We begin with a nanobody set against the RNA-binding protein KhpA.

The starting design: QVQLQESGGGSVQPGGSLTLSCAASGYSVRRAINGWFRQAPGKENEGVAAISIYEGTTTYADSVKGRFTISRDNAKDTVYLRMNSLKPEDTAIYYCASIYVSREEQTVDIYWGQGTQVTVSS

The target sequence: MTMKMLVETIVKPLVDHPGDVKVTQELCNGEIKYRLTVHPEDVGKVIGKQGKVAKAIRMLLYSVGHHNDENVTLEIQ

Backbone model:
Amino acid sequence: MTMKMLVETIVKPLVDHPGDVKVTQELCNGEIKYRLTVHPEDVGKVIGKQGKVAKAIRMLLYSVGHHNDENVTLEIQ
Amino acid sequence: QVQLQESGGGSVQPGGSLTLSCAASGYSVRRAINGWFRQAPGKENEGVAAISIYEGTTTYADSVKGRFTISRDNAKDTVYLRMNSLKPEDTAIYYCASIYVSREEQTVDIYWGQGTQVTVSS
């Protein structure tokens, strides 16, 4: 199981267009960047009230990857 | 109030088997995505297996496919990881996690267990 698949599994129940959910991962110069793409109408649902959903997803990604002295980031589009 | 408690860890020889349990209290496991993660000394935390809410679809890390099975007993609010054909590289602390996704409240809540040690050595 990859973190990509886990993030998709979390996000799909939250959105109106689950087929448009896509997660990509890039490793660049010691940084792991995750990019979550959703339908434009669903962006607010993935951010959640006061950013709580996005924060939960970022905390999960950080918990998995932080021990490599690498920054882990999540961009939501 | 929500608590996850792992059990079933221990030491086994290569080729052996163990079944880990994750008992949940304070919520119902059928309404969460349930997963197992592991961290070996000096390595990254790794997702091992997950079981989804709706269809009970299971997914596995490539390193454990065919050897490990995740399952869920909704009546007992317990998630299991049956590990067969264990190898030295499976040695790690294993954590269960429950991820509760609420569309109505627009929330995601993640709960972690304390971890249980699995050691595979001759």
């Amino acid at each position: 199981m990859t973190m990509k698949m886990l993030v998709e599994t979390i996000v799909k129940p939250l959105v109106d267009h689950p087929g448009d959910v896509k997660v990509t991962q890039e490793l660049c110069n010691g940084e792991i960047k995750y990019r979550l793409t959703v339908h434009p109408e669903d962006v607010g649902k993935v951010i959640g009230k006061q950013g709580k959903v996005a924060k939960a997803i970022r905390m999960l990604l950080y918990s998995v990857g932080h021990h490599n002295d690498e920054n882990v980031t999540l961009e939501i589009q | 109030q929500v608590q996850l408690q792992e059990s079933g860890g221990g030491s086994v020889q290569p080729g052996g088997s163990l079944t880990l349990s994750c008992a949940a209290s304070g919520y119902s496991v059928r309404r969460a995505i349930n997963g197992w993660f592991r961290q070996a000394p000096g390595k990254e935390n790794e997702g091992v297996a997950a079981i989804s809410i709706y269809e009970g679809t299971t997914t596995y890390a490539d390193s454990v496919k065919g050897r490990f099975t995740i399952s869920r007993d909704n009546a007992k609010d317990t998630v299991y990881l049956r590990m067969n054909s264990l190898k030295p590289e499976d040695t790690a602390i294993y954590y269960c996690a429950s991820i509760y996704v609420s569309r109505e409240e627009q929330t995601v809540d993640i709960y972690w267990g304390q971890g249980t040690q699995v050691t595979v050595s001759s």

The structures and binding outcomes that follow are all computer predictions, with nothing measured in the laboratory. Residues are numbered sequentially along each chain, without an antibody numbering scheme.

The nanobody sat on a mostly helical, hydrophobic face of KhpA. From its CDR3 loop, I99 lay against target L6 and I10, V101 against I10 and L14, V108 against I10, V53 and A56, and I110 against L60. Binder R103 added a salt bridge to target D16.

From the other loops, I33 met target T9 and I10, A50 met M1, and T59 met M5. The framework took part too: F37 rested on target M1 and L6, E44 on H67, N45 on V64 and W112 on L60, while Y60 shared a backbone hydrogen bond with target M1. This was our first baseline, the running best on which each trial was built and against which it was judged.

## Trial 1: Y54D, I99M, R103W

Together, Y54D, I99M and R103W were strongly disfavored by the calculation. Binder Y54 had no steady partner, but I99 had lain against target L6 and I10, and R103 had paired with target D16. The variant could not be placed reliably. Tryptophan cannot form that salt bridge, though we cannot divide the blame among the replacements.

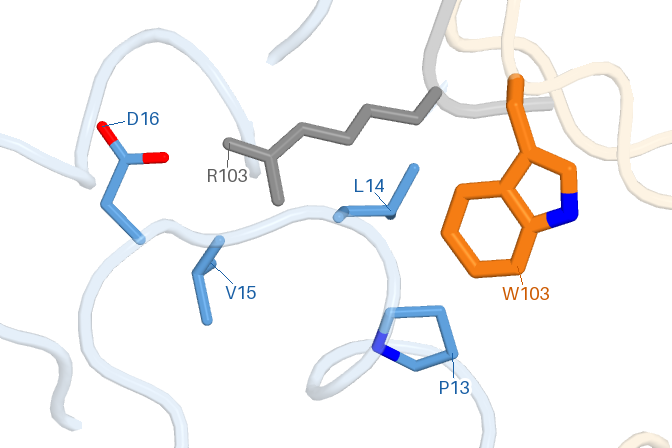
R103W, laid onto the earlier design's pose near target P13, L14, V15 and D16, with the old side chain gray, the new one orange and target residues blue. These views use one predicted model apiece and draw its polar contacts as dashes; some don't hold up in repeat predictions, and the text doesn't count them.

## Trial 2: I99Y

For I99Y alone, the predicted effect was large and negative. Isoleucine had nestled against target L6 and I10, while tyrosine gave no dependable arrangement. A bulky ring with a polar tip probably fitted poorly among these aliphatic side chains.

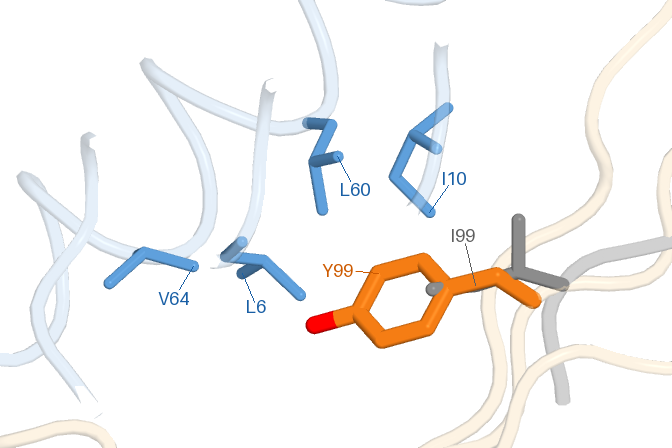
I99Y with target L6, I10, L60 and V64.

## Trial 3: Y54D, V101I, R103K

The combination of Y54D, V101I and R103K came out neutral, and the baseline stayed. Binder position 54 still had no steady contact, and I101 added target P13 to I10 and L14. K103 kept the contact with target L14 and the salt bridge to D16, but lost arginine's hydrogen bond to the V15 backbone. Conservative chemistry seemed tolerated, although a gain and a loss may have cancelled.

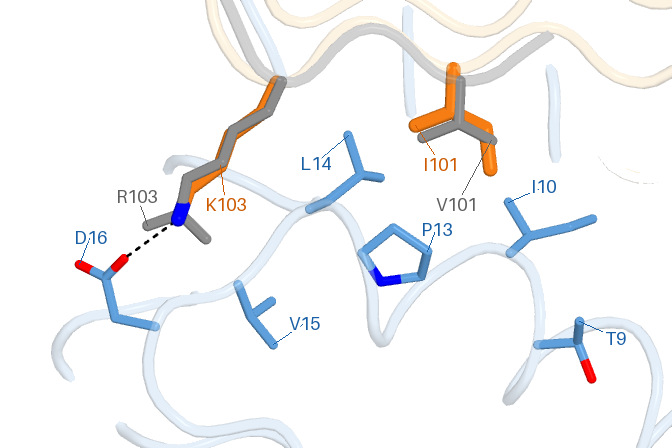
R103K and V101I with target I10, P13, L14, V15 and D16.

## Trial 4: Q106L

The replacement Q106L was favored by the calculation and entered the baseline. Glutamine had only grazed target K45, G48, K49 and V53, whereas leucine settled against K45. Lysine carries its charge at the end of a hydrocarbon stem, which plausibly offered leucine a surface to lean on.

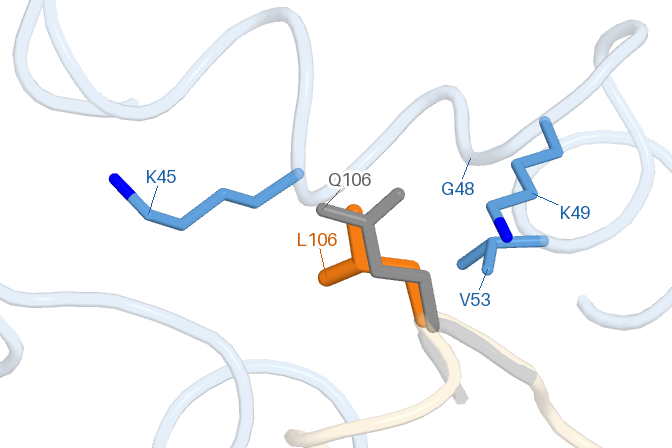
Q106L with target K45, G48, K49 and V53.

## Trial 5: T107L

Next door, T107L had a negative predicted effect. Threonine had brushed target L14 and V53, and leucine brushed only V53. The larger hydrophobic side chain apparently found nothing to bury itself against.

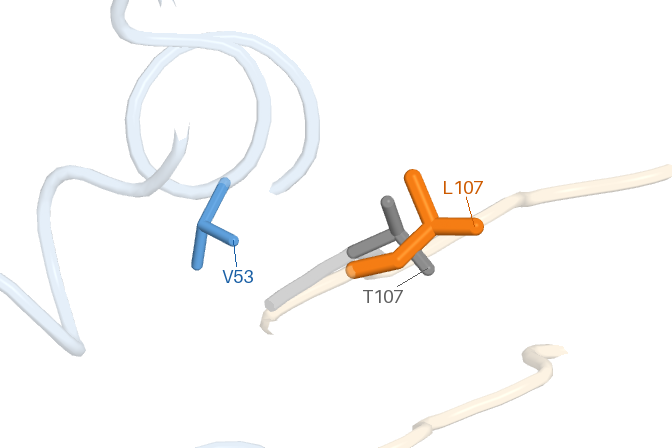
T107L with target V53.

## Trial 6: S52T

With S52T, the prediction was essentially unchanged, so the baseline stood. Serine had no steady contact, and threonine, one methyl group larger, just reached target T9. Elsewhere, binder V108 lost its contact with target V53.

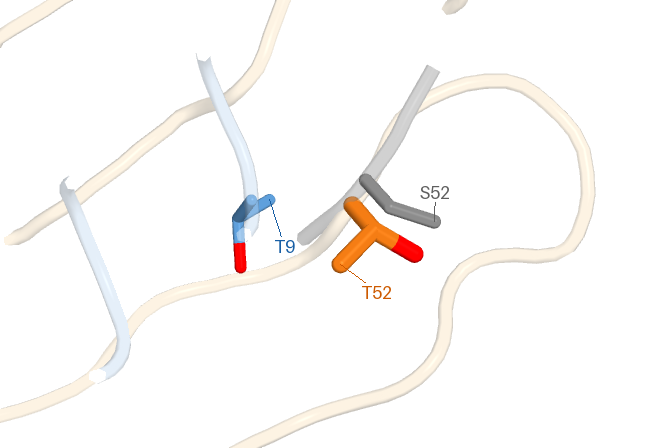
S52T with target T9.

## Trial 7: R103S

R103S was heavily disfavored. Arginine had lain against target L14, donated a hydrogen bond to the V15 backbone and paired with D16. With serine, the complex had no trustworthy placement. This single replacement suggests that the site needed reach and positive charge, both of which lysine had preserved.

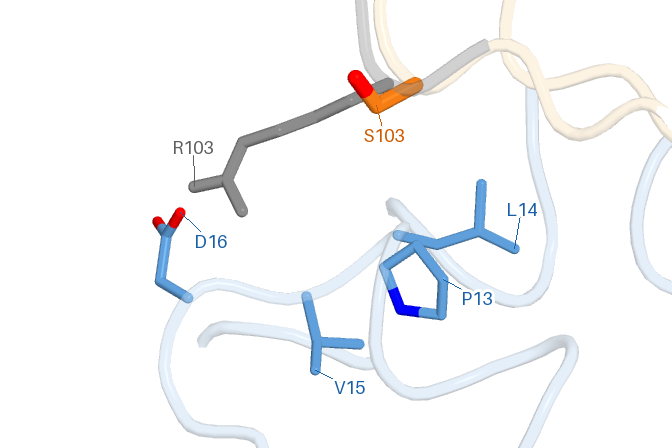
R103S with target P13, L14, V15 and D16.

## Trial 8: I99W

The predicted effect of I99W was strongly negative. In this baseline, isoleucine rested on target I10, and tryptophan left the binding geometry uncertain. As with tyrosine, a broad, rigid ring was probably a poor match for the space.

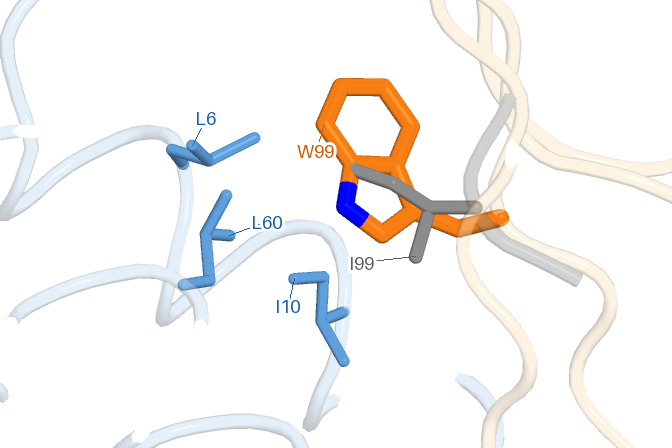
I99W with target L6, I10 and L60.

## Trial 9: V101M, L106I, V108I

Taken together, V101M, L106I and V108I were sharply disfavored by the calculation. The old side chains had covered target I10, L14, K45, V53 and A56, and the new contacts could not be established. All the replacements remained hydrophobic, which suggests that shape mattered too, without telling us at which position.

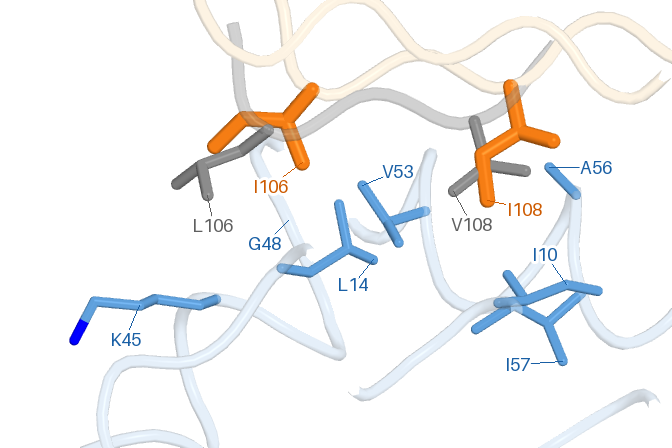
V108I and L106I with target I10, L14, K45, V53 and A56.

## Trial 10: V108I

On its own, V108I had a negative predicted effect. Isoleucine kept valine's contacts with target I10, V53 and A56 and added L14 and I57. So touching more of the target did not make a better design. The extra carbon may have crowded a snug site, though the contacts alone do not explain the loss.

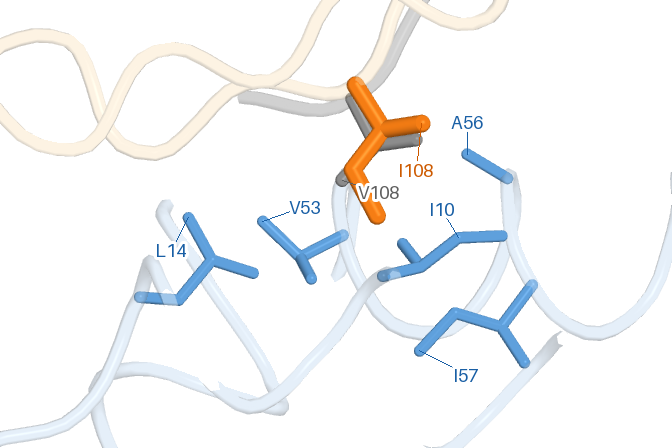
V108I with target I10, L14, V53, A56 and I57.

## Trial 11: I53A, L106G, T107S

Combining I53A, L106G and T107S made no appreciable difference, and the variant was set aside. Binder position 53 had no steady contact either way. Glycine gave up target K45 and only skimmed V53, while serine kept threonine's light touch on target L14 and V53. Meanwhile, binder I99 gained target L6, and binder V108 lost target V53. Opposing effects may have been hidden in the mixture.

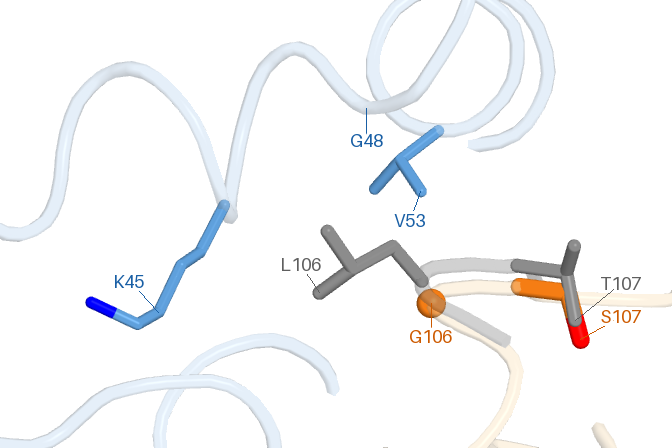
L106G and T107S with target K45, G48 and V53.

## Trial 12: I53A

By itself, I53A was favored by the calculation and was carried forward. Neither side chain held a steady contact with the target, but binder I99 regained target L6. Any benefit was therefore probably indirect, perhaps a small change in how the nanobody sat. It also suggests that the other replacements in the previous trial had together offset a gain.

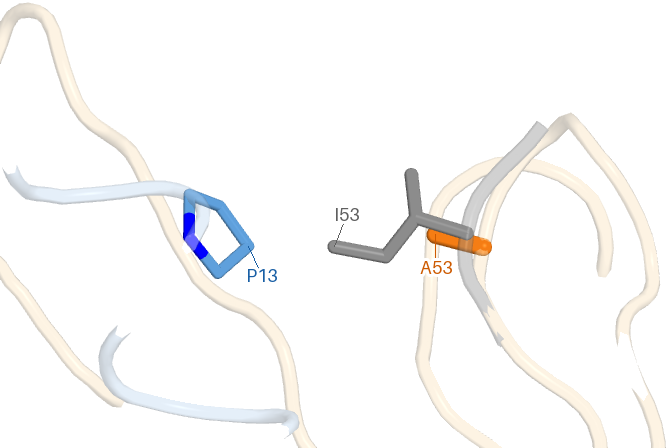
Binder I53A with target P13.

## Trial 13: I99V

Shortening the side chain with I99V had a large negative predicted effect. Valine held on to target I10 but lost L6, and binder F37 lost target M1. With both the larger rings and the smaller valine disfavored, this position appeared to need isoleucine's particular size and shape.

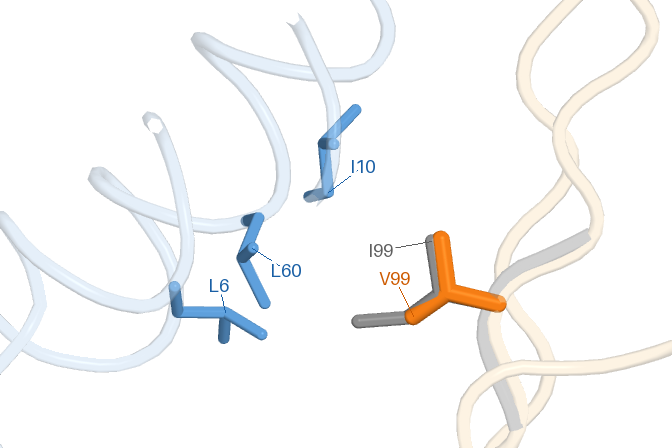
I99V with target L6, I10 and L60.

## Trial 14: A50V, R103P, L106D

The set A50V, R103P and L106D was strongly disfavored. Before, A50 had met target M1, R103 had engaged target L14, V15 and D16, and L106 had leaned on target K45. Afterward, no reliable arrangement emerged. Proline removes the positive charge and constrains the backbone, making it a plausible cause, but its effect was not isolated.

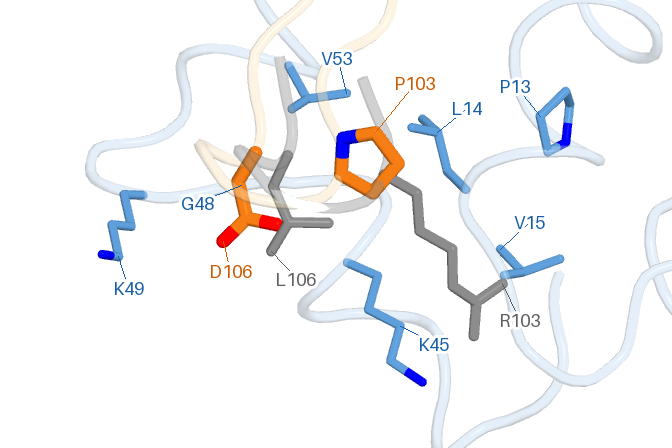
L106D and R103P with target P13, L14, V15, K45 and K49.

## Trial 15: V108L

For V108L, the predicted effect was steeply negative. Valine had sat against target I10 and A56, and the leucine variant could not be positioned with confidence. Leucine is larger and branches farther from the backbone. Alongside the isoleucine result, this pointed to a site with little room to spare.

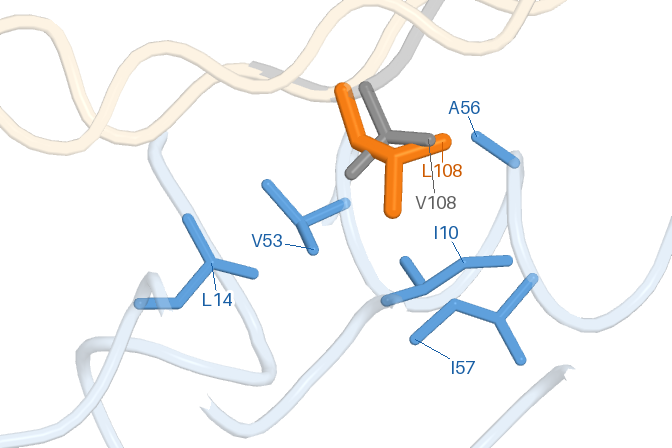
V108L with target I10, L14, V53, A56 and I57.

## Trial 16: V101Y

V101Y was disfavored by a wide margin. Valine had fitted against target I10, P13 and L14, while tyrosine left the complex without a convincing geometry. Isoleucine had been tolerated here in combination, so the patch may have suited compact, branched side chains better than a ring.

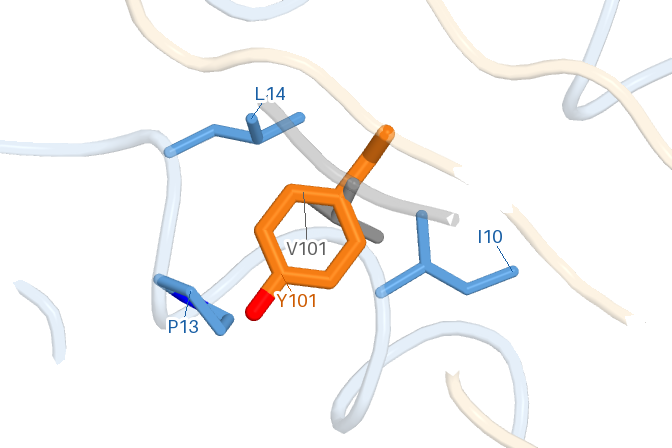
V101Y with target I10, P13 and L14.

## Trial 17: S28A, S52T, L106N

The joint predicted effect of S28A, S52T and L106N was positive, and all three entered the baseline. Binder position 28 still had no steady contact, and T52 lightly touched target T9. Asparagine kept leucine's contact with target K45 and added a hydrogen bond to its backbone. That amide bond partner is an attractive explanation, especially as S52T had earlier been neutral, but L106N was never tried alone.

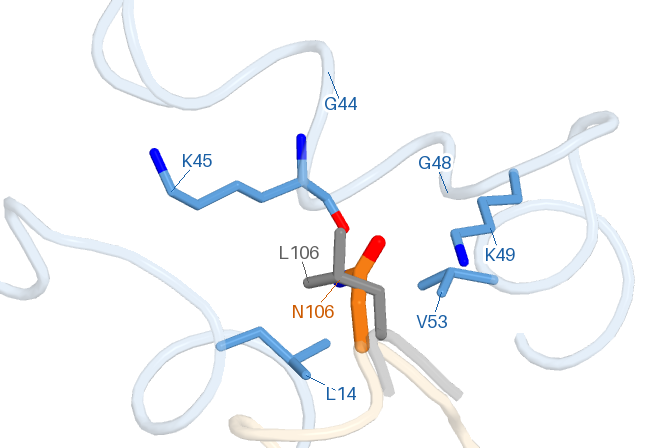
L106N with target G44, K45, G48, K49 and V53.

## Trial 18: T59V, S102L, V108I

As a group, T59V, S102L and V108I were heavily disfavored by the calculation. T59 had rested on target M5, S102 had grazed target L14, and V108 had met target I10 and A56. Their successors could not be placed dependably. V108I had already been disfavored alone and may have contributed, while the share of the others remained unknown.

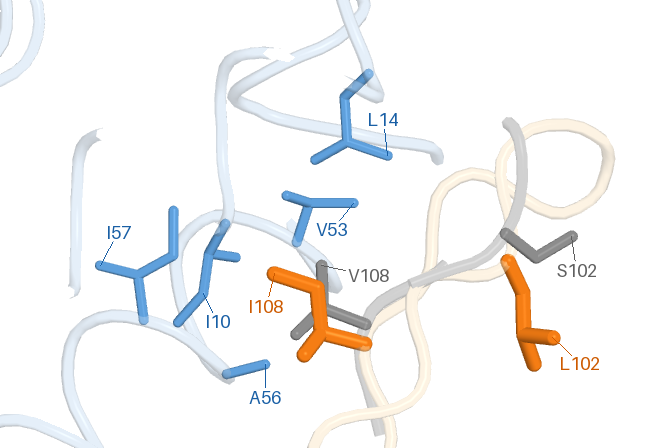
V108I and S102L with target I10, L14, V53, A56 and I57.

## The design and its lessons

The best design overall came from trial 17, and differed from the start by S28A, S52T, I53A and Q106N. The calculation strongly favored it over the starting nanobody, with moderate confidence in its modelled interface.

Its sequence: QVQLQESGGGSVQPGGSLTLSCAASGYAVRRAINGWFRQAPGKENEGVAAITAYEGTTTYADSVKGRFTISRDNAKDTVYLRMNSLKPEDTAIYYCASIYVSREENTVDIYWGQGTQVTVSS

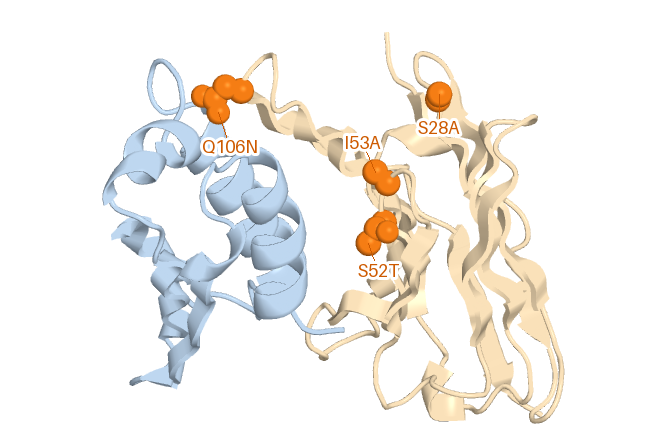
The whole final complex, with the target pale blue, the binder pale orange and side chains that differ from the start as orange spheres.

So what does KhpA want from a binder? The predictions favored closely fitted aliphatic side chains over target L6, I10, L14 and A56: isoleucine at binder position 99, valine or possibly isoleucine at 101, and valine at 108. Binder I33, F37, I110 and W112 extended that hydrophobic surface, though they were never varied.

At the edges, the predictions favored a long, positive side chain at binder position 103 to meet target D16, with arginine also reaching the target backbone. At binder position 106 they favored a side chain lying against target K45, either leucine or, in combination with other replacements, a hydrogen-bonding asparagine. They also preferred alanine to isoleucine at binder position 53, despite its lack of steady contact.

The calculation argued against aromatic rings at binder positions 99 and 101, shortening 99, enlarging 108, placing leucine at 107, and giving up charge and reach at 103. On this face of KhpA, predicted binding depended more on how well a side chain fitted than on how much hydrophobic bulk it brought.